Redesigning an antibody Fv against a KaiB family protein

The target, a circadian clock KaiB family protein from Longimicrobium sp.: MHPHAPASPPDARPEVHLRLFVAGNAPNSLAALRSLRTLQEELEAGPVRVCVEVVDVAVDPAPALRDGVVVTPTLLRAEAPGVRVLGNLSDAAAVRNALKL

The starting antibody Fv: VH: DVQLQESGPSLVKPSQTLSLTCSVTGDSVAKGNWSWIRKFPGNRLEYMGYVRNDGSAEYNPSLKSRISITRDTSKNQYYLDLNSVTTEDTATYYCANQLFDYWGQGTLVTVSA VL: DIVLTQSPATLSVTPGNSVSLSCRASQSISFLLHWYQQKSHESPRLLIKFAKIRMSGIPSRFSGSGSGTDFTLSINSVETEDFGMYFCQQLDTDPTTFGGGTKLEIK

Backbone model:
């Protein structure tokens, strides 16, 4: 940001916190991780800021227990974990609909 | 625990096909995606490709015309075939799963006349 | 292909001192970067996945940071078993690619 342009309206956008649960040996994990990166870029062009956390359940299973995640990959809204989508996340429109974005 | 073990010839002549086997224990080849990687003299690592849980494969474009990765789920094994090798294919070959959590011990293959 | 440039190529350190190893990507790879250690006659050992997640069994003196194009592996208080090669790998774009490595050696 140029120092003579102090106002930036995009900083006022509401934040959405997404959490992606993966397992290293699950066949859809890499596809979901790449889909999440693409989704974040697409959503950042819109009305929200997107914060992403990745959880590898083989390394740390506690967040999955806390959020009731039993299948990987799962992408959910961290503030409303019932709002979620499973699988490789390749259909961006379906993912946005499931996450109410 | 998951273990991967490479096997095959240690010496291959130029123009021949290099064929390696990865034997997997502690996990099912049918249920995962499985990779081949090689390390050249001088410590350069190259990803070669993988076979998916549905039997389809993806290859590094640099190898696409020469490489085949296949599997036999009844033996819990997957395979590397690299055609038309040259001395530049001399490397240590590793099998690993797609996210690289598990690696085999590696097998050195020398391509020499 | 995405190029990963690791620096320095060789890093000499006295055990007990801390070091940082750099990996720079030719384009953004977001968080999709792994770090490996490889000692002589061993396979690569995955230390850090997705830039920051330390694998089970990896000592807490290892940590990863960065996103986008600039990534760092930090080793606080290097121990003698830490000497060897370190590689980064991007998983953002096929083909996945590796850096050229940093050799960590005793000073």
């Amino acid at each position: 940001m140029h120092p003579h342009a102090p106002a930036s309206p995009p900083d006022a956008r509401p934040e959405v916190h997404l959490r992606l649960f993966v397992a290293g040996n699950a066949p859809n994990s890499l596809a979901a991780l790449r889909s999440l990166r693409t989704l974040q870029e697409e959503l950042e062009a819109g009305p929200v800021r997107v914060c992403v956390e990745v959880v590898d359940v083989a390394v740390d299973p506690a967040p999955a227990l806390r959020d009731g995640v039993v299948v990987t990959p799962t992408l959910l809204r961290a503030e409303a974990p019932g709002v979620r989508v499973l699988g490789n996340l390749s259909d961006a429109a379906a993912v946005r609909n499931a996450l109410k974005l | 625990d998951v273990q991967l073990q490479e096997s095959g010839p240690s010496l291959v002549k130029p123009s021949q096909t290099l064929s390696l086997t990865c034997s997997v224990t502690g996990d099912s080849v049918a249920k995962g995606n499985w990779s081949w990687i090689r390390k050249f003299p001088g410590n350069r690592l190259e990803y070669m490709g993988y076979v998916r849980n549905d039997g389809s494969a993806e290859y590094n474009p640099s190898l696409k015309s020469r490489i085949s990765i296949t599997r036999d789920t009844s033996k819990n094994q997957y395979y590397l075939d690299l055609n038309s090798v040259t001395t530049e294919d001399t490397a240590t070959y590793y099998c690993a799963n797609q996210l690289f959590d598990y690696w085999g011990q590696g097998t050195l293959v020398t391509v020499s006349a | 292909d995405i190029v990963l440039t690791q620096s320095p190529a060789t890093l000499s350190v006295t055990p007990g001192n801390s070091v940082s190893l750099s990996c720079r990507a030719s384009q953004s790879i977001s968080f999709l970067l792994h770090w490996y250690q490889q000692k002589s006659h061993e396979s690569p050992r995955l230390l850090i996945k997705f830039a920051k997640i330390r694998m089970s069994g990896i000592p807490s003196r290892f940590s990863g940071s960065g996103s986008g194009t600039d990534f760092t592996l930090s080793i606080n208080s290097v121990e003698t078993e830490d000497f060897g090669m370190y590689f980064c790998q991007q998983l953002d774009t096929d083909p996945t690619t590796f850096g050229g490595g940093t050799k960590l050696e005793i000073k």

The site spans a target loop (G24 to P27), a helical stretch with both hydrophobic and charged side chains (including L30, L33, R34 and R37), and a strand carrying V52, V54 and D56. At the start, the heavy chain covers the loop and L30, while the light chain lies across the helix and strand. Antibody residues are marked heavy or light and numbered sequentially along each chain; unmarked residues are the target's. All structures and outcomes here are predicted, and none has been measured.

1. Heavy N33->M / light I53->G ranks far lower than the starting design. Heavy N33, in CDR-H1, lies against P27 and hydrogen bonds to its backbone, and light I53, in CDR-L2, touches V54 and V59. The changes remove a polar side chain and a hydrophobic one together. No reliable complex is predicted, and both are dropped.

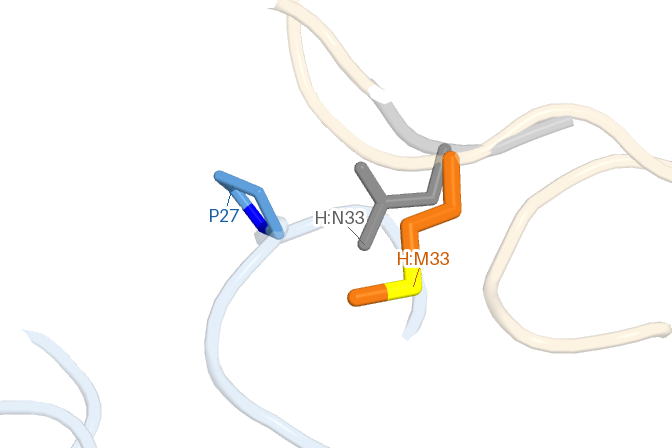
Heavy N33->M near P27, overlaid on the earlier pose, with the old side chain gray, the new one orange and target residues blue. Each close-up shows one of several predicted models, with close polar atoms joined by dashes; the text goes by what most predictions agree on, which may be fewer bonds.

2. Heavy K31->S / light S28->Y / light S30->G comes out ahead in the prediction and becomes the best design so far. In CDR-L1, light S28 has no steady contact, whereas the tyrosine rests against R37; aromatic rings suit arginine's long, flat-ended side chain. Light G30 gives up most of the serine's contact with R37, while light L32 gains that arginine and light F31 reaches V52. Heavy position 31 stays peripheral. Better CDR-L1 packing is a plausible explanation, though no single change can be credited.

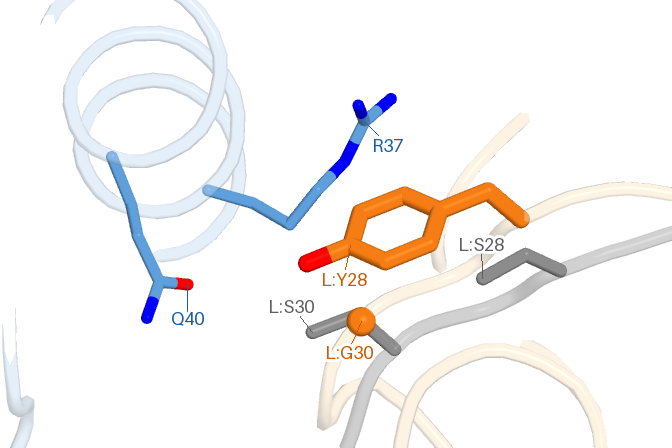
Light S28->Y / light S30->G beside R37 and Q40.

3. Heavy N33->M / light R54->F ranks about level with design 2 and is not kept. The methionine trades the contacts with P27 for a hydrogen bond from its own backbone to N25. Light R54 only grazes V59, and the phenylalanine makes no steady contact, so the exchanges may roughly balance.

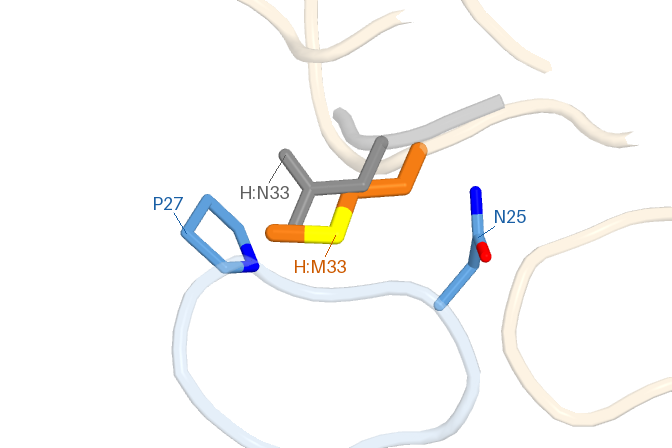
Heavy N33->M with N25 and P27.

4. Light L32->E / light K49->Y / light R54->E falls far behind design 2 in the prediction, with no dependable pose. Light L32 nestles against L33, R34 and R37, and the framework residue light K49 forms a salt bridge with D56. Glutamate might seem to suit the arginines, but it also brings charge against L33, and tyrosine cannot keep the salt bridge. Either could be costly.

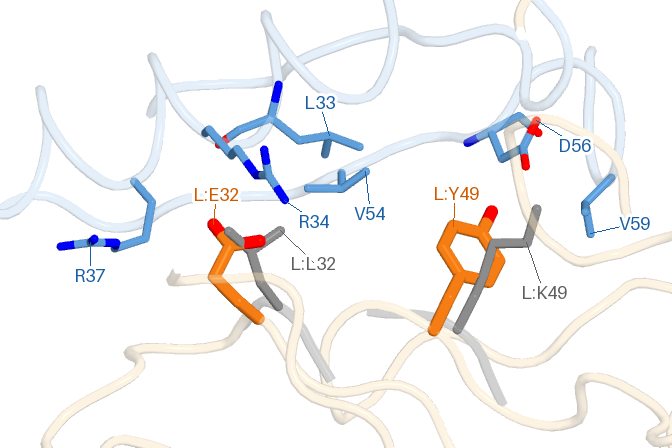
Light L32->E / light K49->Y on the earlier pose, near L33, R34, R37, V54 and D56.

5. Heavy L99->M / light I53->L ties roughly with design 2 in silico and is set aside. Heavy L99, in CDR-H3, contacts G24, S29, L30 and L33, while methionine retains only L30. Light L53 loosens the contact with V54, and light Y28 gains a hydrogen bond to Q40. Both replacements remain hydrophobic, which may be why they are tolerated.

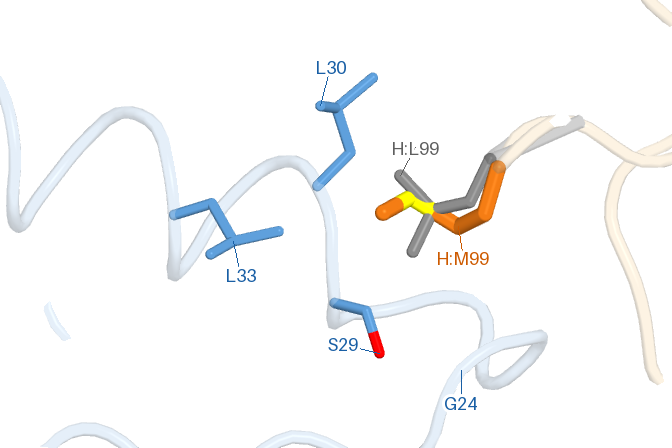
Heavy L99->M among G24, S29, L30 and L33.

6. Heavy N33->M / light I53->G outperforms design 2 in silico and is carried forward. Heavy M33 keeps contact with P27, a good nonpolar partner for methionine, and bonds through its backbone to N25. Heavy Q98 gains hydrogen bonds to the target backbone at N25, A26 and L30. Light G53 lets go of V54, and light L91 of L30. This same pair ranks far lower in design 1, so its effect appears to depend on the changes inherited from design 2.

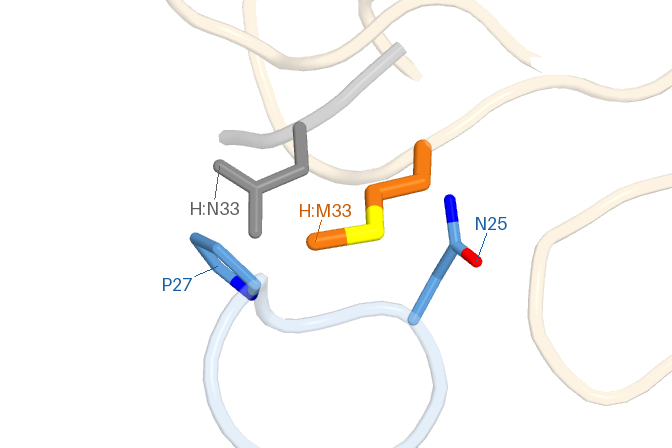
Heavy N33->M next to N25 and P27.

7. Light R54->F / light M55->A ranks higher than design 6 and becomes the best design so far. Neither position has a steady target contact before or after, and elsewhere heavy N97 loses its packing against N25. The contacts do not explain the gain; an indirect effect on CDR-L2 is possible.

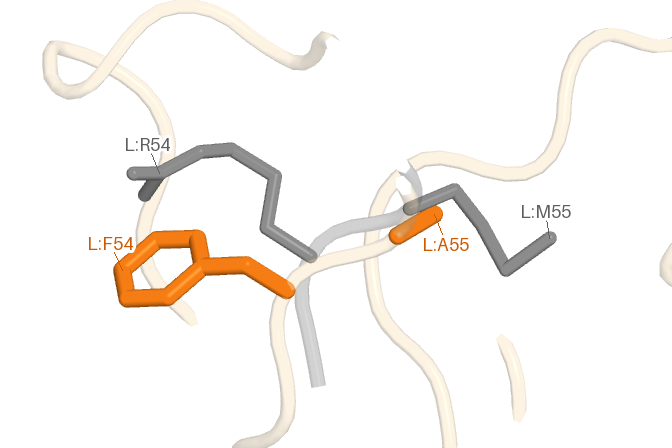
Light R54->F / light M55->A, with no target residue close enough to draw.

8. Heavy G32->P / light F31->Y underperforms design 7 in silico. Light F31 sits in a largely hydrophobic patch formed by L33, L36, R37, V52 and V54. Tyrosine keeps these neighbors and adds a hydrogen bond to the L33 backbone. Heavy P32 presses against N25 and P27, where glycine only brushes N25, but heavy M33 loses both residues and heavy N53 loses P27. New bonds to N25 from heavy L99 and heavy D101 apparently do not compensate.

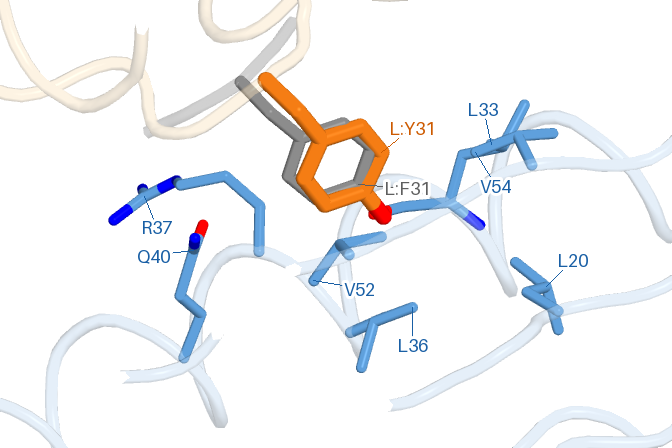
Light F31->Y among L33, L36, R37, V52 and V54.

9. Heavy L99->D / light F31->P ranks far below design 7, and the pose shifts. The aspartate stays by G24 and bonds to the N25 backbone but abandons L30 and L33. Proline only skims L33 and V54, leaving most of the phenylalanine's patch. Light K49 regains a salt bridge with D56, yet the lost hydrophobic packing probably matters more.

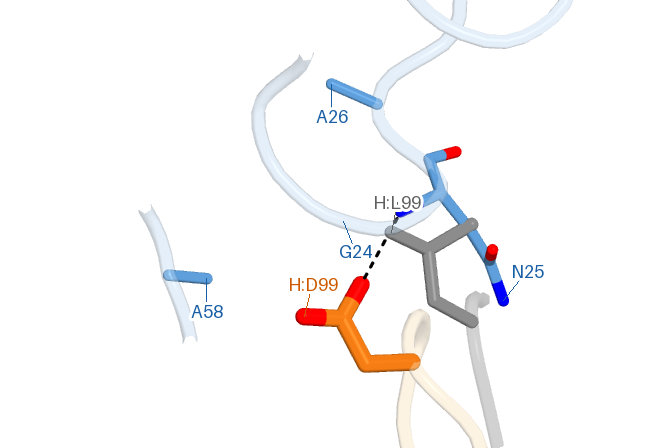
Heavy L99->D near G24, N25 and A26, with the old binder overlaid on the new pose.

10. Light G30->F / light L32->T comes out far behind design 7 in the prediction and yields no trustworthy complex. Light G30 lies just within reach of R37 and Q40, where a bulky ring may not fit. Threonine is shorter and more polar than leucine and probably covers L33, R34 and R37 less well.

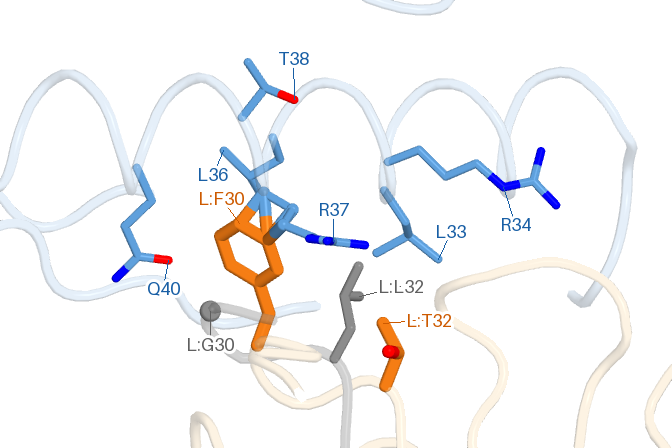
Light G30->F / light L32->T beside L33, R34, R37 and Q40.

11. Heavy M33->T / heavy Q98->N / light F31->L underperforms design 7 by a wide margin in silico. Heavy T33 loses P27 and the bond to N25. Heavy N98 keeps its backbone bond to N25 but no longer reaches L30. Light L31, although hydrophobic, retains only a faint contact with V52. Each side chain is smaller than the one it replaces, suggesting that reach matters as well as chemical class.

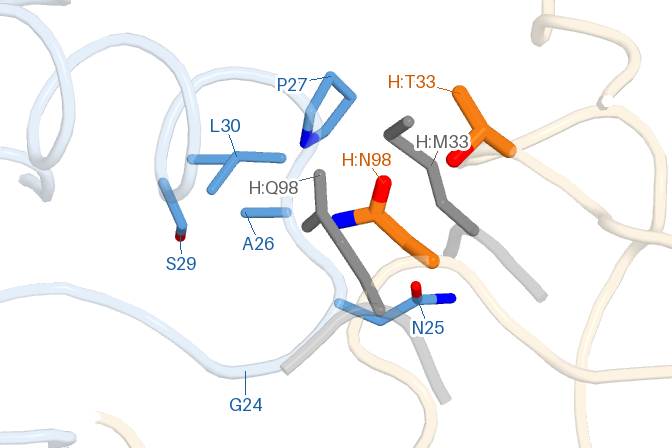
Heavy Q98->N / heavy M33->T around N25, P27 and L30.

12. Heavy L99->I / light Y28->A / light F31->H ranks far lower than design 7, without a credible pose. Alanine removes the ring that lies against R37 and E41, histidine brings polarity to the hydrophobic patch, and isoleucine alters the branching beside L30 and L33. Their separate effects cannot be told apart.

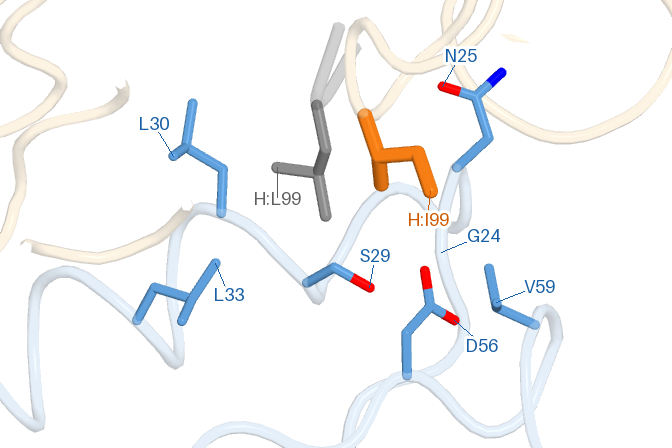
Heavy L99->I on the earlier pose, near G24, L30 and L33.

13. Light Y28->S / light G30->S, which restores both starting serines, trails design 7 badly in the prediction. Light S28 hydrogen bonds to R37 through its backbone and also to E41, while light S30 touches R37 and bonds to Q40. However, the tyrosine's packing is gone, light F31 loses L33 and heavy M33 loses P27. The tyrosine and glycine evidently matter as a pair, and exposed hydrogen bonds, which compete with water, seem a poor substitute.

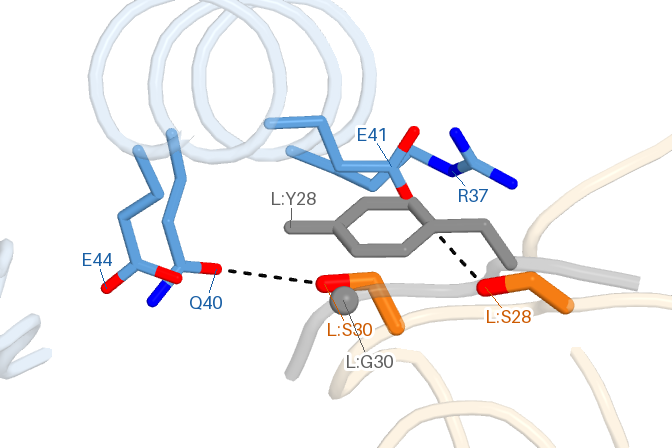
Light Y28->S / light G30->S with R37, Q40 and E41.

14. Heavy S31->T / heavy L99->R / light Y28->N ranks far beneath design 7, and its placement is uncertain. Heavy S31 is only at the fringe of N25 and P27. The likelier costs are a charge replacing the leucine beside L30 and L33, and the loss of the ring against R37.

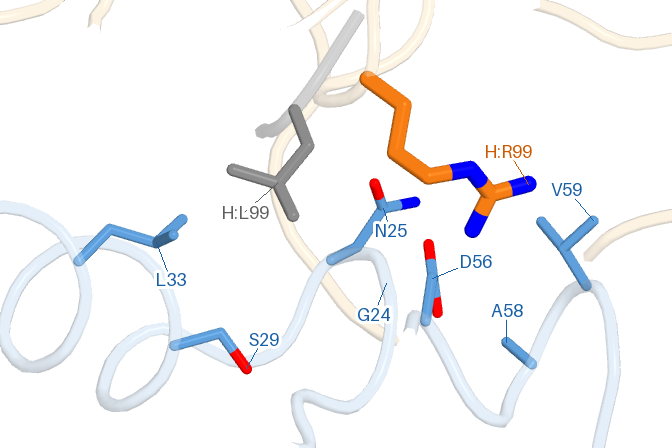
Heavy L99->R near G24, N25, L33 and D56.

15. Light F31->D / light D94->W greatly underperforms design 7 in silico, again with no reliable complex. Aspartate offers the hydrophobic patch a small charged group in place of a broad ring, and tryptophan removes the salt bridge between light D94, in CDR-L3, and R34. Both changes appear mismatched to their surroundings.

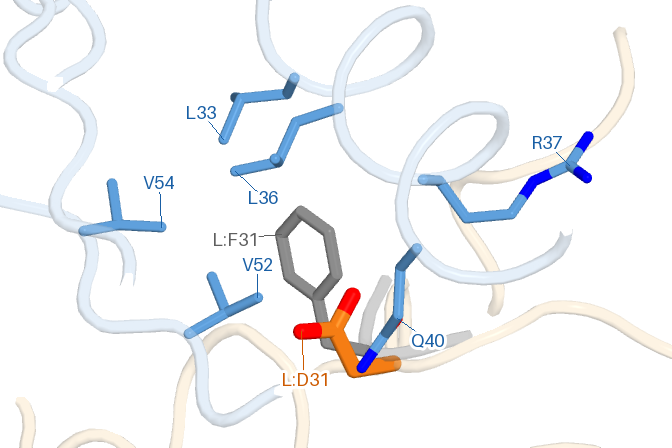
Light F31->D on the earlier pose, among L33, L36, R37, V52 and V54.

16. Heavy N97->Y / light D94->F ends up far behind design 7 in the prediction. Neither ring finds a steady contact. The salt bridge to R34 disappears, as does the slight touch of heavy N97 on N25, and heavy M33 and heavy N53 lose the target loop. Together with design 15, this suggests that R34 is better met by an acid than by an aromatic ring.

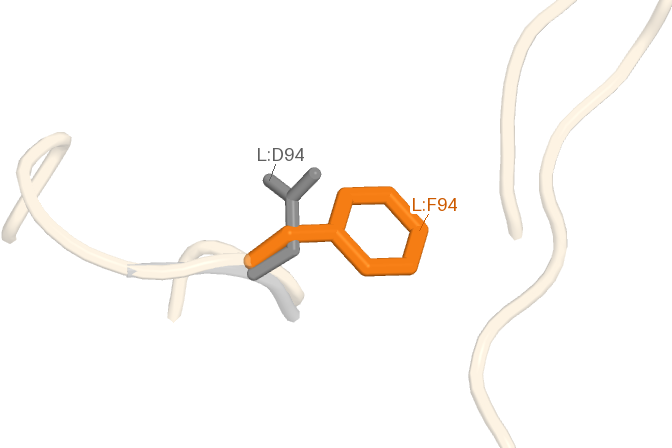
Light D94->F with the old binder overlaid on the new pose and no target residue close enough to draw.

17. Heavy L99->Y / light D92->E ranks far lower than design 7 and cannot be placed with confidence. Light D92 bonds through its backbone to R34 and forms a salt bridge with R37. Glutamate preserves the charge but may push it out of position, while tyrosine may be too large for the space by G24, L30 and L33.

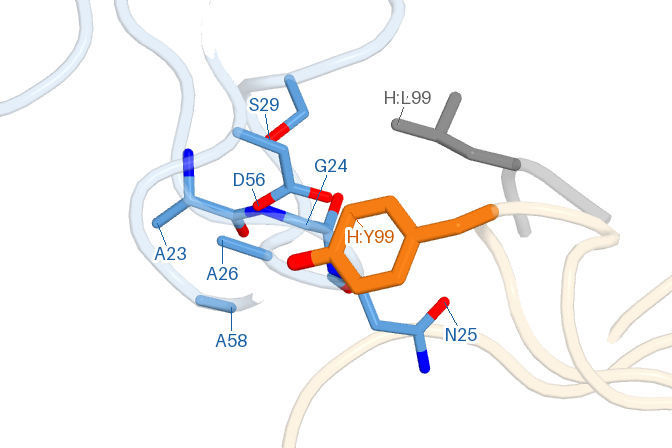
Heavy L99->Y on the earlier pose, near G24, N25 and S29.

18. Heavy S31->D / light L91->R underperforms design 7 heavily in silico, with no settled pose. Light L91 bonds through its backbone to R34, so an arginine here would bring like charges together. That seems a likelier cause than the aspartate at the edge of N25 and P27, although neither is tested alone.

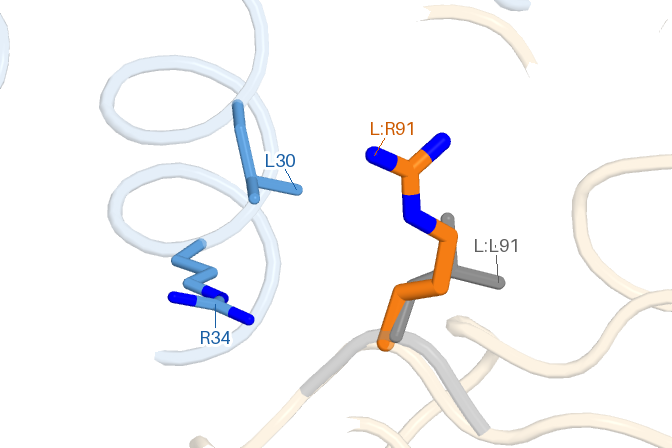
Light L91->R on the earlier pose, beside L30 and R34.

Design 7 is the best overall and ranks far higher than the start, with a confidently predicted interface. It carries heavy K31->S / heavy N33->M / light S28->Y / light S30->G / light I53->G / light R54->F / light M55->A.

Its sequence: VH: DVQLQESGPSLVKPSQTLSLTCSVTGDSVASGMWSWIRKFPGNRLEYMGYVRNDGSAEYNPSLKSRISITRDTSKNQYYLDLNSVTTEDTATYYCANQLFDYWGQGTLVTVSA VL: DIVLTQSPATLSVTPGNSVSLSCRASQYIGFLLHWYQQKSHESPRLLIKFAKGFASGIPSRFSGSGSGTDFTLSINSVETEDFGMYFCQQLDTDPTTFGGGTKLEIK

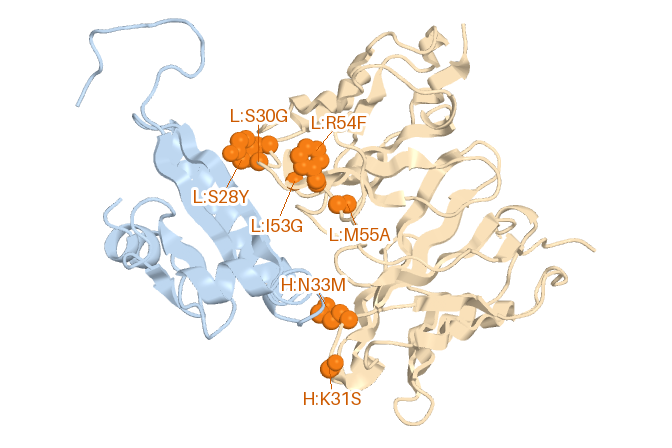
The final complex, with the target pale blue, the binder pale orange and side chains that differ from the start as orange spheres.

Because the changes come in groups, the preferences at single positions are inferences. Along the helix and strand, the predictions favor phenylalanine at light 31 for the patch around L33, L36, V52 and V54, supported by light L32 and light F50. They favor tyrosine at light 28 against R37 and E41, paired with glycine at light 30. Aspartates at light 92 and 94 answer R37 and R34, and the light L91 backbone also holds R34. On the heavy side, they favor leucine at 99, perhaps methionine, beside L30, with heavy Q98, heavy M33 and heavy N53 holding the loop at N25 and P27. The salt bridge from light K49 to D56 appears dispensable, and heavy D101 remains close to that like charge.

The predictions disfavor small or charged residues at the hydrophobic contacts, bulk at light 30, positive charge near R34, loss of the CDR-L3 aspartates, and hydrogen bonds gained at the expense of packing.